# Supplementary Note: Interface Substitutions in a Two-Helix Minibinder against RaiA

The target is the ribosome-associated translation inhibitor RaiA from Xianfuyuplasma coldseepsis; the chain used may be one domain of it. The binder is a 65-residue minibinder.

Target sequence: MMRVQVRGKNGFQVTRAIEQYAVDKLEKIERYFREELDAYVVCKVYNDHHKVEVTIPTKYYTMRAEVGNPDMYGAIDLTIDKLESQIRKHKAKITRSLQKRDGVKDIFHEDLDIEALERELVHQPVRTKLIELDELSDEEAITALEMLGHDFFVYKNDLTKQVHVVYLRNDGKYGIIQTQ

Starting binder sequence: SAQAQAALAMTIAIEAIKTGEVRDMEDMRSLLRAGEKYMRMYRLEGDPELRRLLNELRREVARNA

## The site and the starting interface

The binder lays two helices, joined by a short loop, against the target. The site combines a nonpolar strand surface (Phe152, Val154, Val163, Val165, Tyr167 and Ile177) with more polar loops around His109 to Leu112, Gly149 to Asp151, and Asn170 to Asp171.

In the starting design, binder helix 1 places Leu8, Ala9, Met10, Ile12 and Ala16 over the strands. Helix 2 supplies most of the polar contacts: Glu26 and Asp27 pair with target Arg169, Arg33 and Lys37 pair with target Asp151, and Tyr42 meets His150. Every effect on binding described here comes from a computed interface score, not an experiment, and the structures are likewise modelled. Each mutant is compared with the incumbent, the best design at that point.

## The strand face and the far end of helix 2

Scoring phenylalanine in place of Leu31 suggests poorer predicted binding to the target. In the incumbent, Leu31 of helix 2 rests on target Tyr167 and Ile177. Phenylalanine keeps both and adds Val165, but the binder's pose shifts, and Met10 loses Phe152 while Glu21 loses its hydrogen bond to the Gln178 backbone. The larger ring probably disturbs a fit that leucine already satisfies. The starting design stays the incumbent.

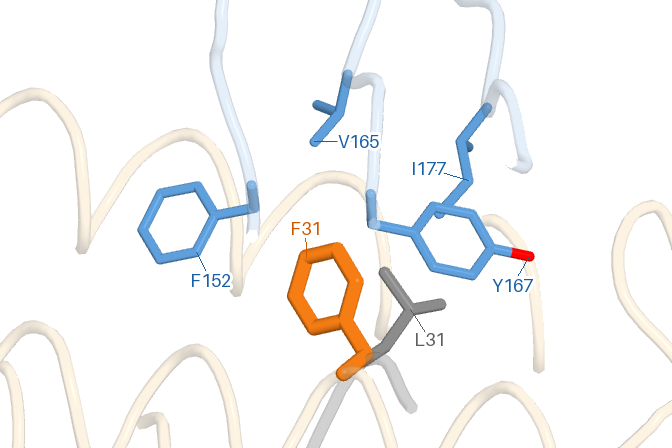
Close-up of phenylalanine (orange) in place of Leu31 (gray), with target residues Phe152, Val165, Tyr167 and Ile177 in blue. Here and below, any dashes link polar atoms that lie close in one sampled model; the text follows the consensus of the predictions, so the two can differ.

Affinity annotation (tyrosine in place of Ile12): a predicted decline from the incumbent. Ile12, on helix 1, touches target Val165, Ile177 and Thr179. Tyrosine holds Val165 and Thr179 and reaches Val163, but gives up Ile177. A bulky side chain with a polar hydroxyl is perhaps a poor match for this mostly nonpolar patch. The incumbent is unchanged.

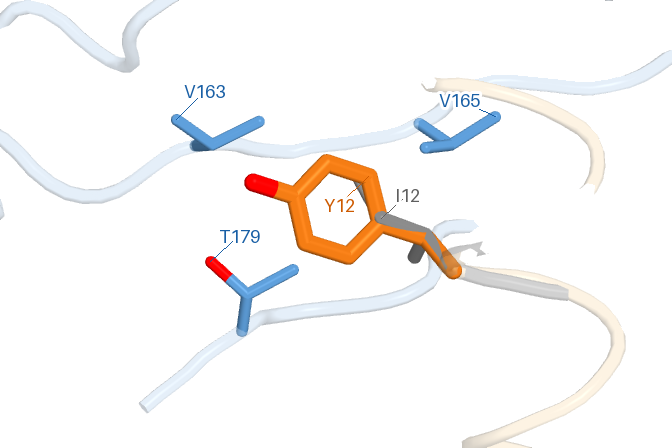
Close-up of tyrosine in place of Ile12, with target residues Val163, Val165 and Thr179.

In comparison to the incumbent, the binder carrying leucine in place of Tyr42 shows a predicted loss of affinity for the target. Tyr42, late in helix 2, stacks against target His150 and hydrogen-bonds to it. Leucine has no steady contact there. Nearby, Met41 also leaves His150, and Arg33 loses its salt bridge with Asp151 and its bond to the Leu168 backbone. Leucine cannot hydrogen-bond through its side chain, which likely accounts for part of the loss. The substitution is not carried forward.

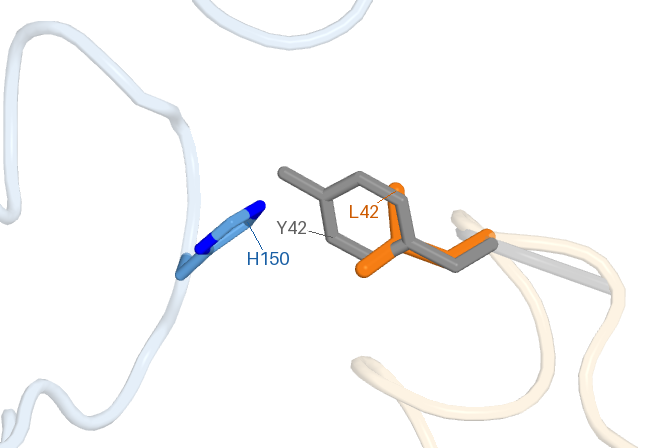
Close-up of leucine in place of Tyr42, with target residue His150.

## Helix 1 over the sheet

The complex between the target and the mutant with leucine in place of Ala13 is predicted to bind far less tightly than the incumbent. Ala13 sits on helix 1, only grazing target Ile177. Leucine makes no firm contact of its own, yet the pose shifts: Met10 loses Phe152, Leu31 loses Ile177, and Asp27 loses its hydrogen bond to Tyr167. New contacts from Glu21, Glu26 and Asp27 do not compensate. The added bulk probably has no room here. The incumbent stands.

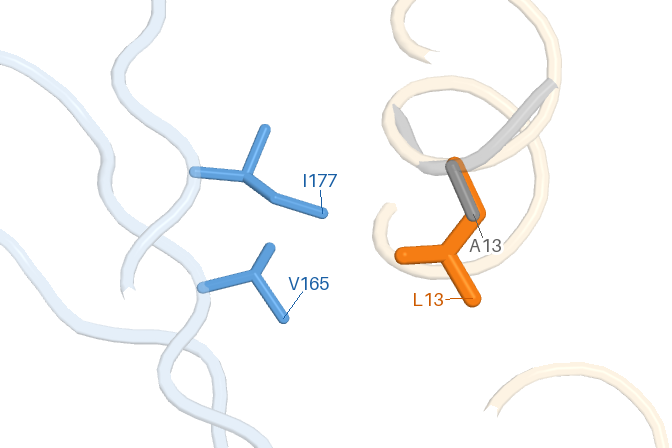
Close-up of leucine in place of Ala13, with target residues Val165 and Ile177.

Per the model, tyrosine in place of Gln5 probably impairs recognition of the target. Gln5, near the start of helix 1, has only weak contact with target Glu132, Leu133 and Val154. Tyrosine settles on Val154 and hydrogen-bonds to its backbone, and Glu26 gains contact with Asn170; only Met10's contact with Phe152 disappears. On contacts alone this looks favorable, so they do not explain the result. The starting design remains the incumbent.

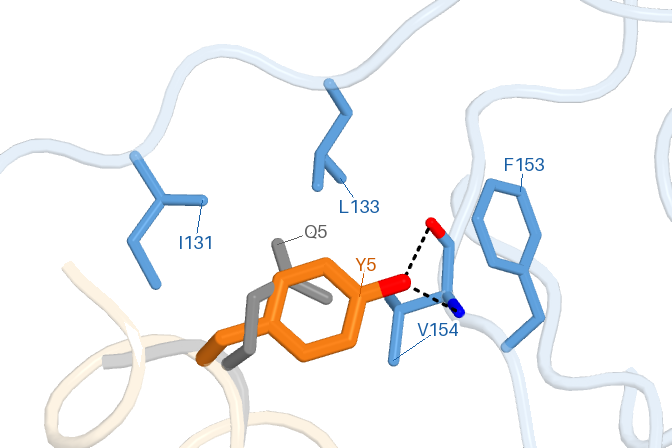
Close-up of tyrosine in place of Gln5, with target residues Ile131, Leu133, Phe153 and Val154.

Scoring leucine in place of Ala16 suggests far poorer predicted binding to the target. Ala16, toward the end of helix 1, lies directly against target Ile177. The mutant gives no reliable modelled placement, so there are no new contacts to interpret. Leucine is nonpolar like alanine, which makes its size the likelier problem. The substitution is dropped.

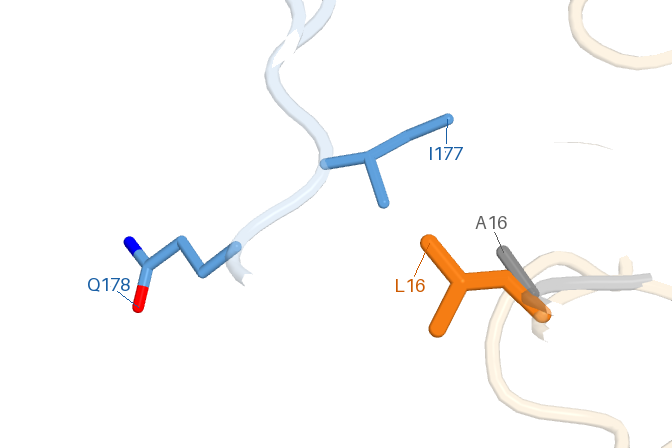
Close-up of leucine in place of Ala16, with target residues Ile177 and Gln178.

Affinity annotation (alanine in place of Ile12): no predicted departure from the incumbent. The position is the one tested earlier with tyrosine. Alanine leaves only faint contact with target Val165, Ile177 and Thr179, and Val22 in the loop also loses Ile177. The score hardly responds, which suggests that this site tolerates a smaller nonpolar side chain more readily than a large aromatic one. Ile12 is kept.

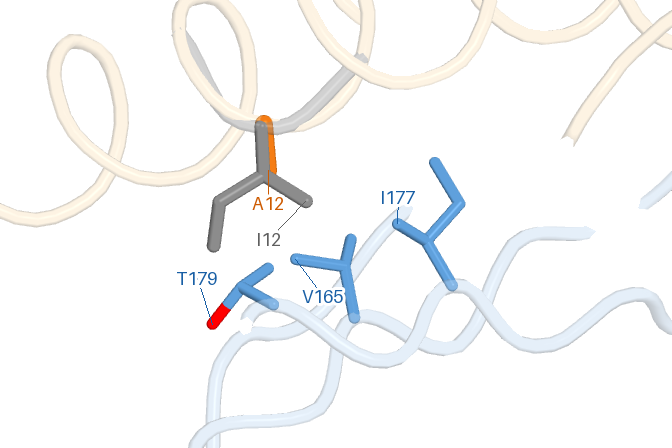
Close-up of alanine in place of Ile12, with target residues Val165, Ile177 and Thr179.

## Helix 2 and the Asp151 loop

In comparison to the incumbent, the binder carrying tyrosine in place of Lys37 shows a predicted loss of affinity for the target. Lys37 forms a salt bridge with target Asp151 and hydrogen-bonds to the backbone of Gly149. Tyrosine still lies against Asp151 but loses both polar interactions, and a new contact between Ser30 and Tyr167 does not make up for them. The missing positive charge beside an acidic residue is a plausible cause. Lys37 stays.

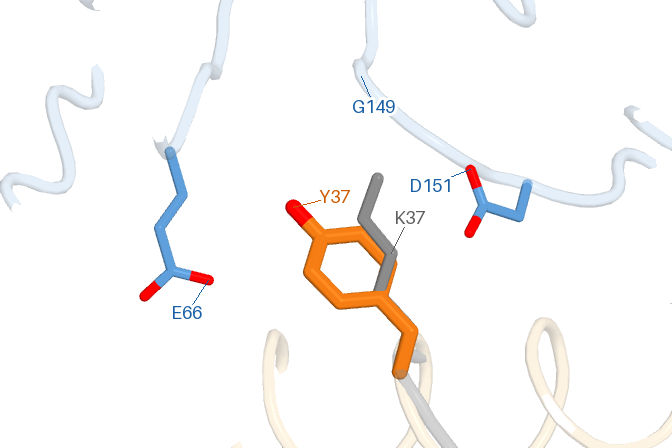
Close-up of tyrosine in place of Lys37, with target residues Glu66, Gly149 and Asp151.

The complex between the target and the mutant with leucine in place of Ala34 is predicted to bind far less tightly than the incumbent. Ala34 sits on the face of helix 2 that meets target Asp151 and Phe152. With leucine, the model offers no dependable placement, so its contacts cannot be read. The extra size probably does not fit where alanine does. The incumbent is unchanged.

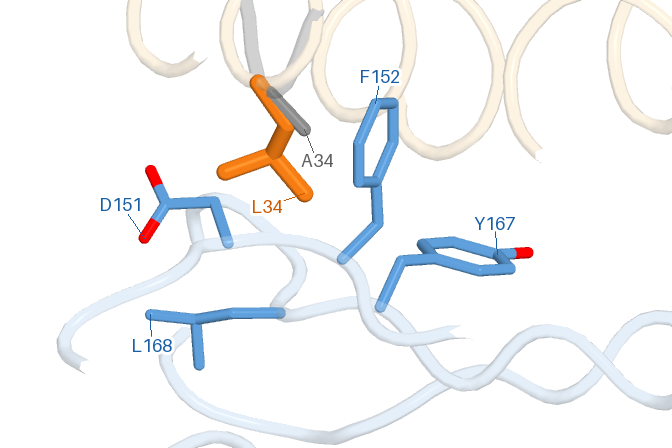
Close-up of leucine in place of Ala34, with target residues Asp151, Phe152, Tyr167 and Leu168.

Per the model, tryptophan in place of Gly35 very probably impairs recognition of the target, and the predicted drop is large. Gly35, next along helix 2, only skims target Phe152. Tryptophan makes full contact with that ring, but the pose shifts. Ala9, Ile12 and Asp27 find new partners, while Met10 loses Phe152, Ala16 loses Ile177 and Glu21 loses the Gln178 backbone. Exchanging the smallest residue for the largest probably forces the helix out of place. Gly35 is retained.

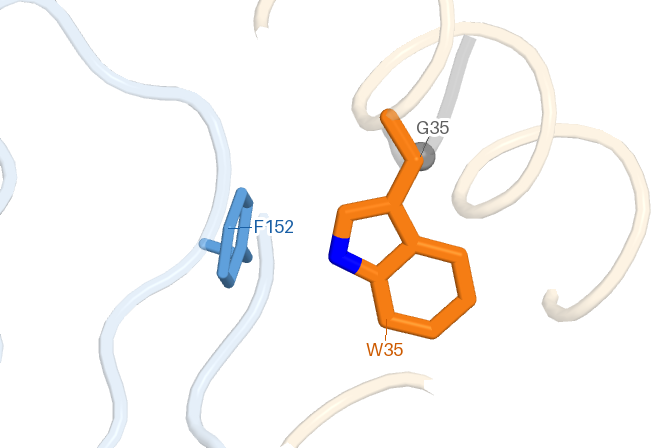
Close-up of tryptophan in place of Gly35, with target residue Phe152.

## The Arg169 to Asp171 corner and the start of helix 1

Scoring leucine in place of Glu26 suggests better predicted binding to the target. Glu26, early in helix 2, has a salt bridge with target Arg169 and a hydrogen bond to the backbone of Asp171, but its negative charge also lies close to that of Asp171. Leucine gives up the polar bonds and rests on Arg169, Asn170 and Asp171. Relief from the like-charge repulsion may outweigh the lost salt bridge, especially as Asp27 also pairs with Arg169. The Leu26 design becomes the incumbent.

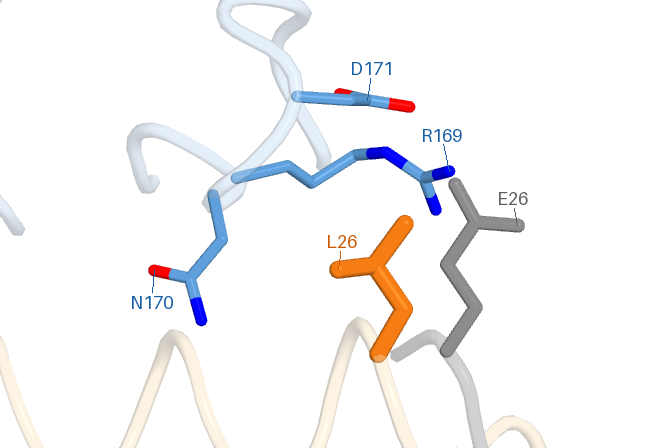
Close-up of leucine in place of Glu26, with target residues Arg169, Asn170 and Asp171.

Affinity annotation (asparagine in place of Ser1): no predicted departure from the incumbent, which now carries Leu26. Ser1 lies in the loose N-terminal stretch and has no steady contact with the target; neither does asparagine. The pose shifts somewhat, but one small polar residue replacing another away from the interface would be expected to matter little. Ser1 is kept.

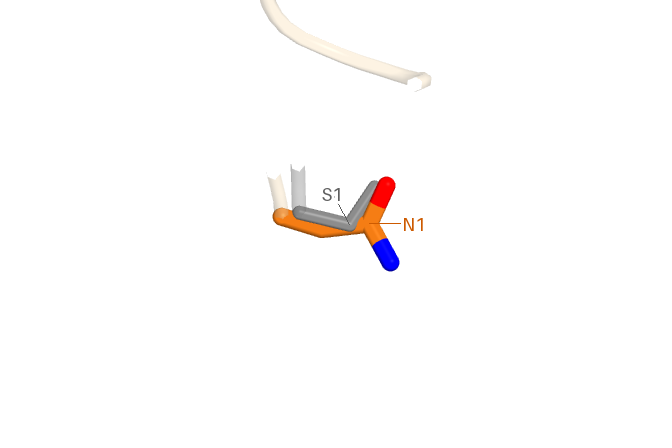
Close-up of asparagine in place of Ser1, where no target residue is close enough to be drawn.

In comparison to the incumbent, the binder carrying asparagine in place of Gln5 shows no predicted change in affinity for the target. Glutamine has faint contact with target Leu133 and Val154; asparagine keeps both and comes near Ile131, with some shift in pose. The two side chains share the same chemistry and differ little in size, consistent with the flat result. Gln5 stays in the incumbent.

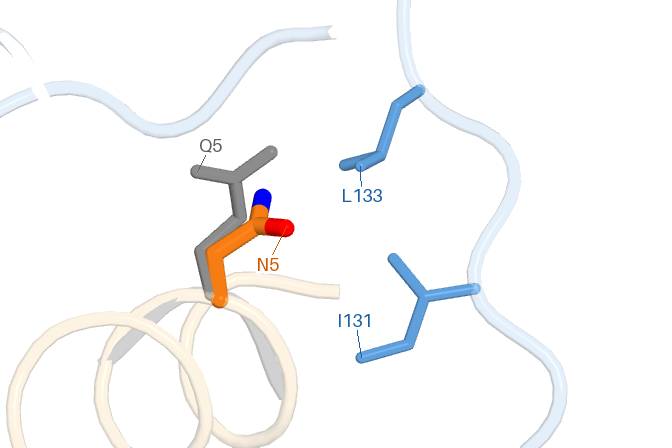
Close-up of asparagine in place of Gln5, with target residues Ile131 and Leu133.

## The interhelix loop and its neighbors

The complex between the target and the mutant with glutamine in place of Glu21 is predicted to bind more tightly than the incumbent. Glu21, in the loop between the helices, hydrogen-bonds to the backbone of target Gln178. Glutamine gives up that bond and lies against Glu110, while Thr11 gains Leu117 and Ile12 gains Ile114. An uncharged side chain should sit more comfortably beside acidic Glu110 than glutamate would, though the helix 1 contacts may contribute too. The design with Gln21 and Leu26 becomes the incumbent.

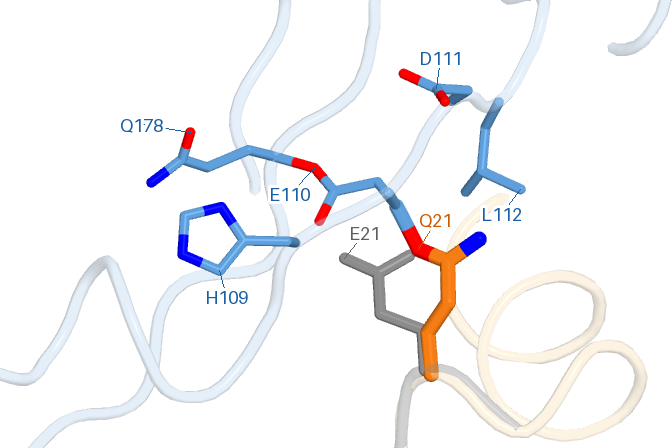
Close-up of glutamine in place of Glu21, with target residues His109, Glu110, Asp111, Leu112 and Gln178.

Per the model, glutamate in place of Ala4 probably impairs recognition of the target. Ala4, at the start of helix 1, rests on target Ile131. Glutamate hardly contacts it, and the pose shifts: Leu8 loses Leu121, Thr11 loses Leu117 and Ile12 loses Ile114, while Gln21 regains the Gln178 backbone. A charged side chain is probably a poor partner for isoleucine. Ala4 is kept.

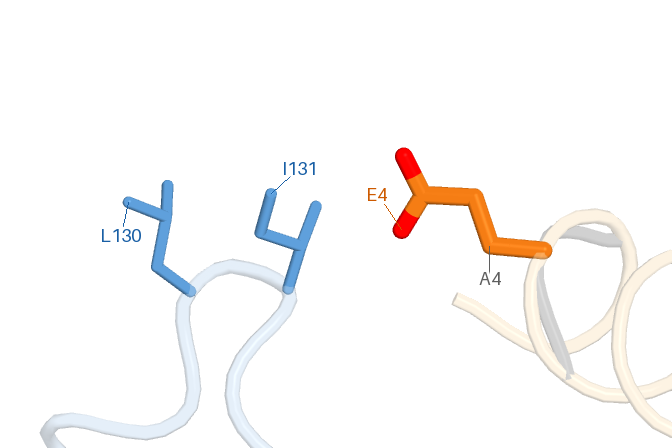
Close-up of glutamate in place of Ala4, with target residues Leu130 and Ile131.

Scoring glutamate in place of Asp27 suggests far poorer predicted binding to the target. Asp27, on helix 2, hydrogen-bonds to target Tyr167, pairs with Arg169 and touches Phe108. Glutamate preserves the first two and loses Phe108. The pose shifts, and Ala4, Gln5 and Leu8 lose contacts with Ile131, Val154 and Leu121. Since the charge is the same, the longer side chain is the likely source of the disturbance. The incumbent stands.

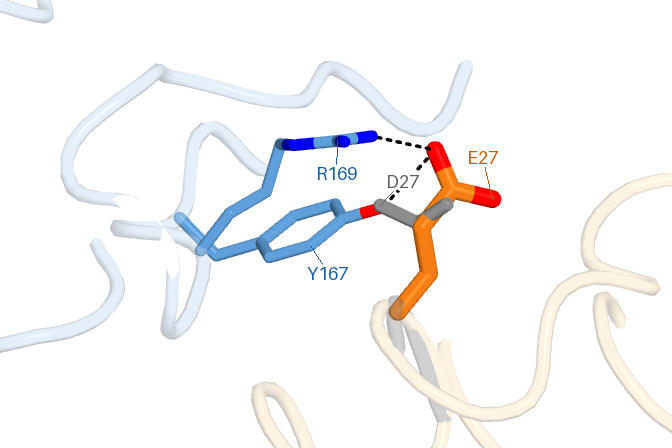
Close-up of glutamate in place of Asp27, with target residues Tyr167 and Arg169.

Affinity annotation (lysine in place of Ala34): a large predicted decline from the incumbent. This is the position where leucine was tried earlier, against target Asp151 and Phe152. Again the model gives no trustworthy placement. Lysine's charge might have suited Asp151, yet it fares as badly as leucine did, so excess size is the explanation that fits both. Ala34 is retained.

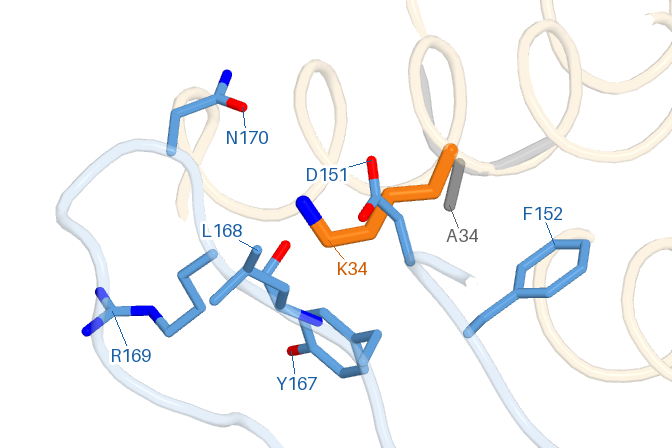
Close-up of lysine in place of Ala34, with target residues Asp151, Phe152, Tyr167, Leu168, Arg169 and Asn170.

## The resulting design

The overall best is the incumbent carrying Gln21 and Leu26, predicted to bind far better than the starting design.

Final binder sequence: SAQAQAALAMTIAIEAIKTGQVRDMLDMRSLLRAGEKYMRMYRLEGDPELRRLLNELRREVARNA

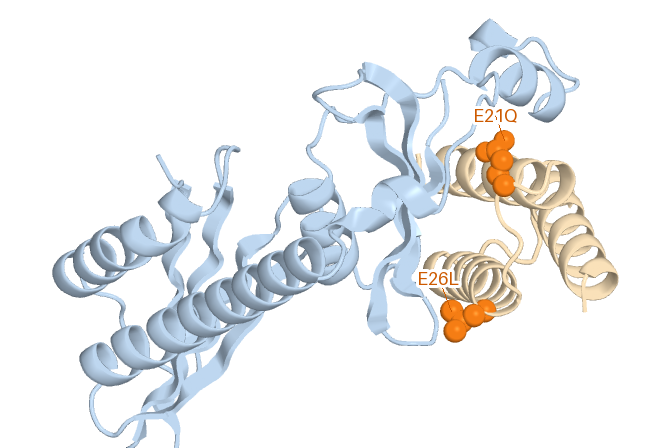
The whole final complex, with the target in pale blue, the binder in pale orange, and the side chains that differ from the start as orange spheres.

## What this target wants from a binder

The predictions favor a closely fitted helix pair with small residues where the helices come near the sheet. Ala13, Ala16, Ala34 and Gly35 are best left small: every larger side chain tried there is predicted to cost a great deal. Leu31 suits the surface of Tyr167 and Ile177 better than phenylalanine. Position 12 accepts isoleucine or alanine but not tyrosine, and position 4 favors a small nonpolar residue over a charged one against Ile131.

Polar contacts need the right shape as well as the right charge. Lys37 suits Asp151, Tyr42 suits His150, and Asp27 suits Tyr167 and Arg169, where even the slightly longer glutamate does poorly. Near the target's acidic residues, less negative charge appears to help: leucine is favored at position 26 by Asp171, and glutamine at position 21 by Glu110. The latter was tested only with Leu26 already present, and the charge explanation remains an inference in both cases. Position 5 tolerates glutamine or asparagine but disfavors tyrosine, for reasons the contacts leave unclear, and position 1 appears to matter little. Above all, a new contact is not a gain in itself: several mutants acquire one and are still predicted to bind worse, often as the pose shifts and contacts are lost elsewhere.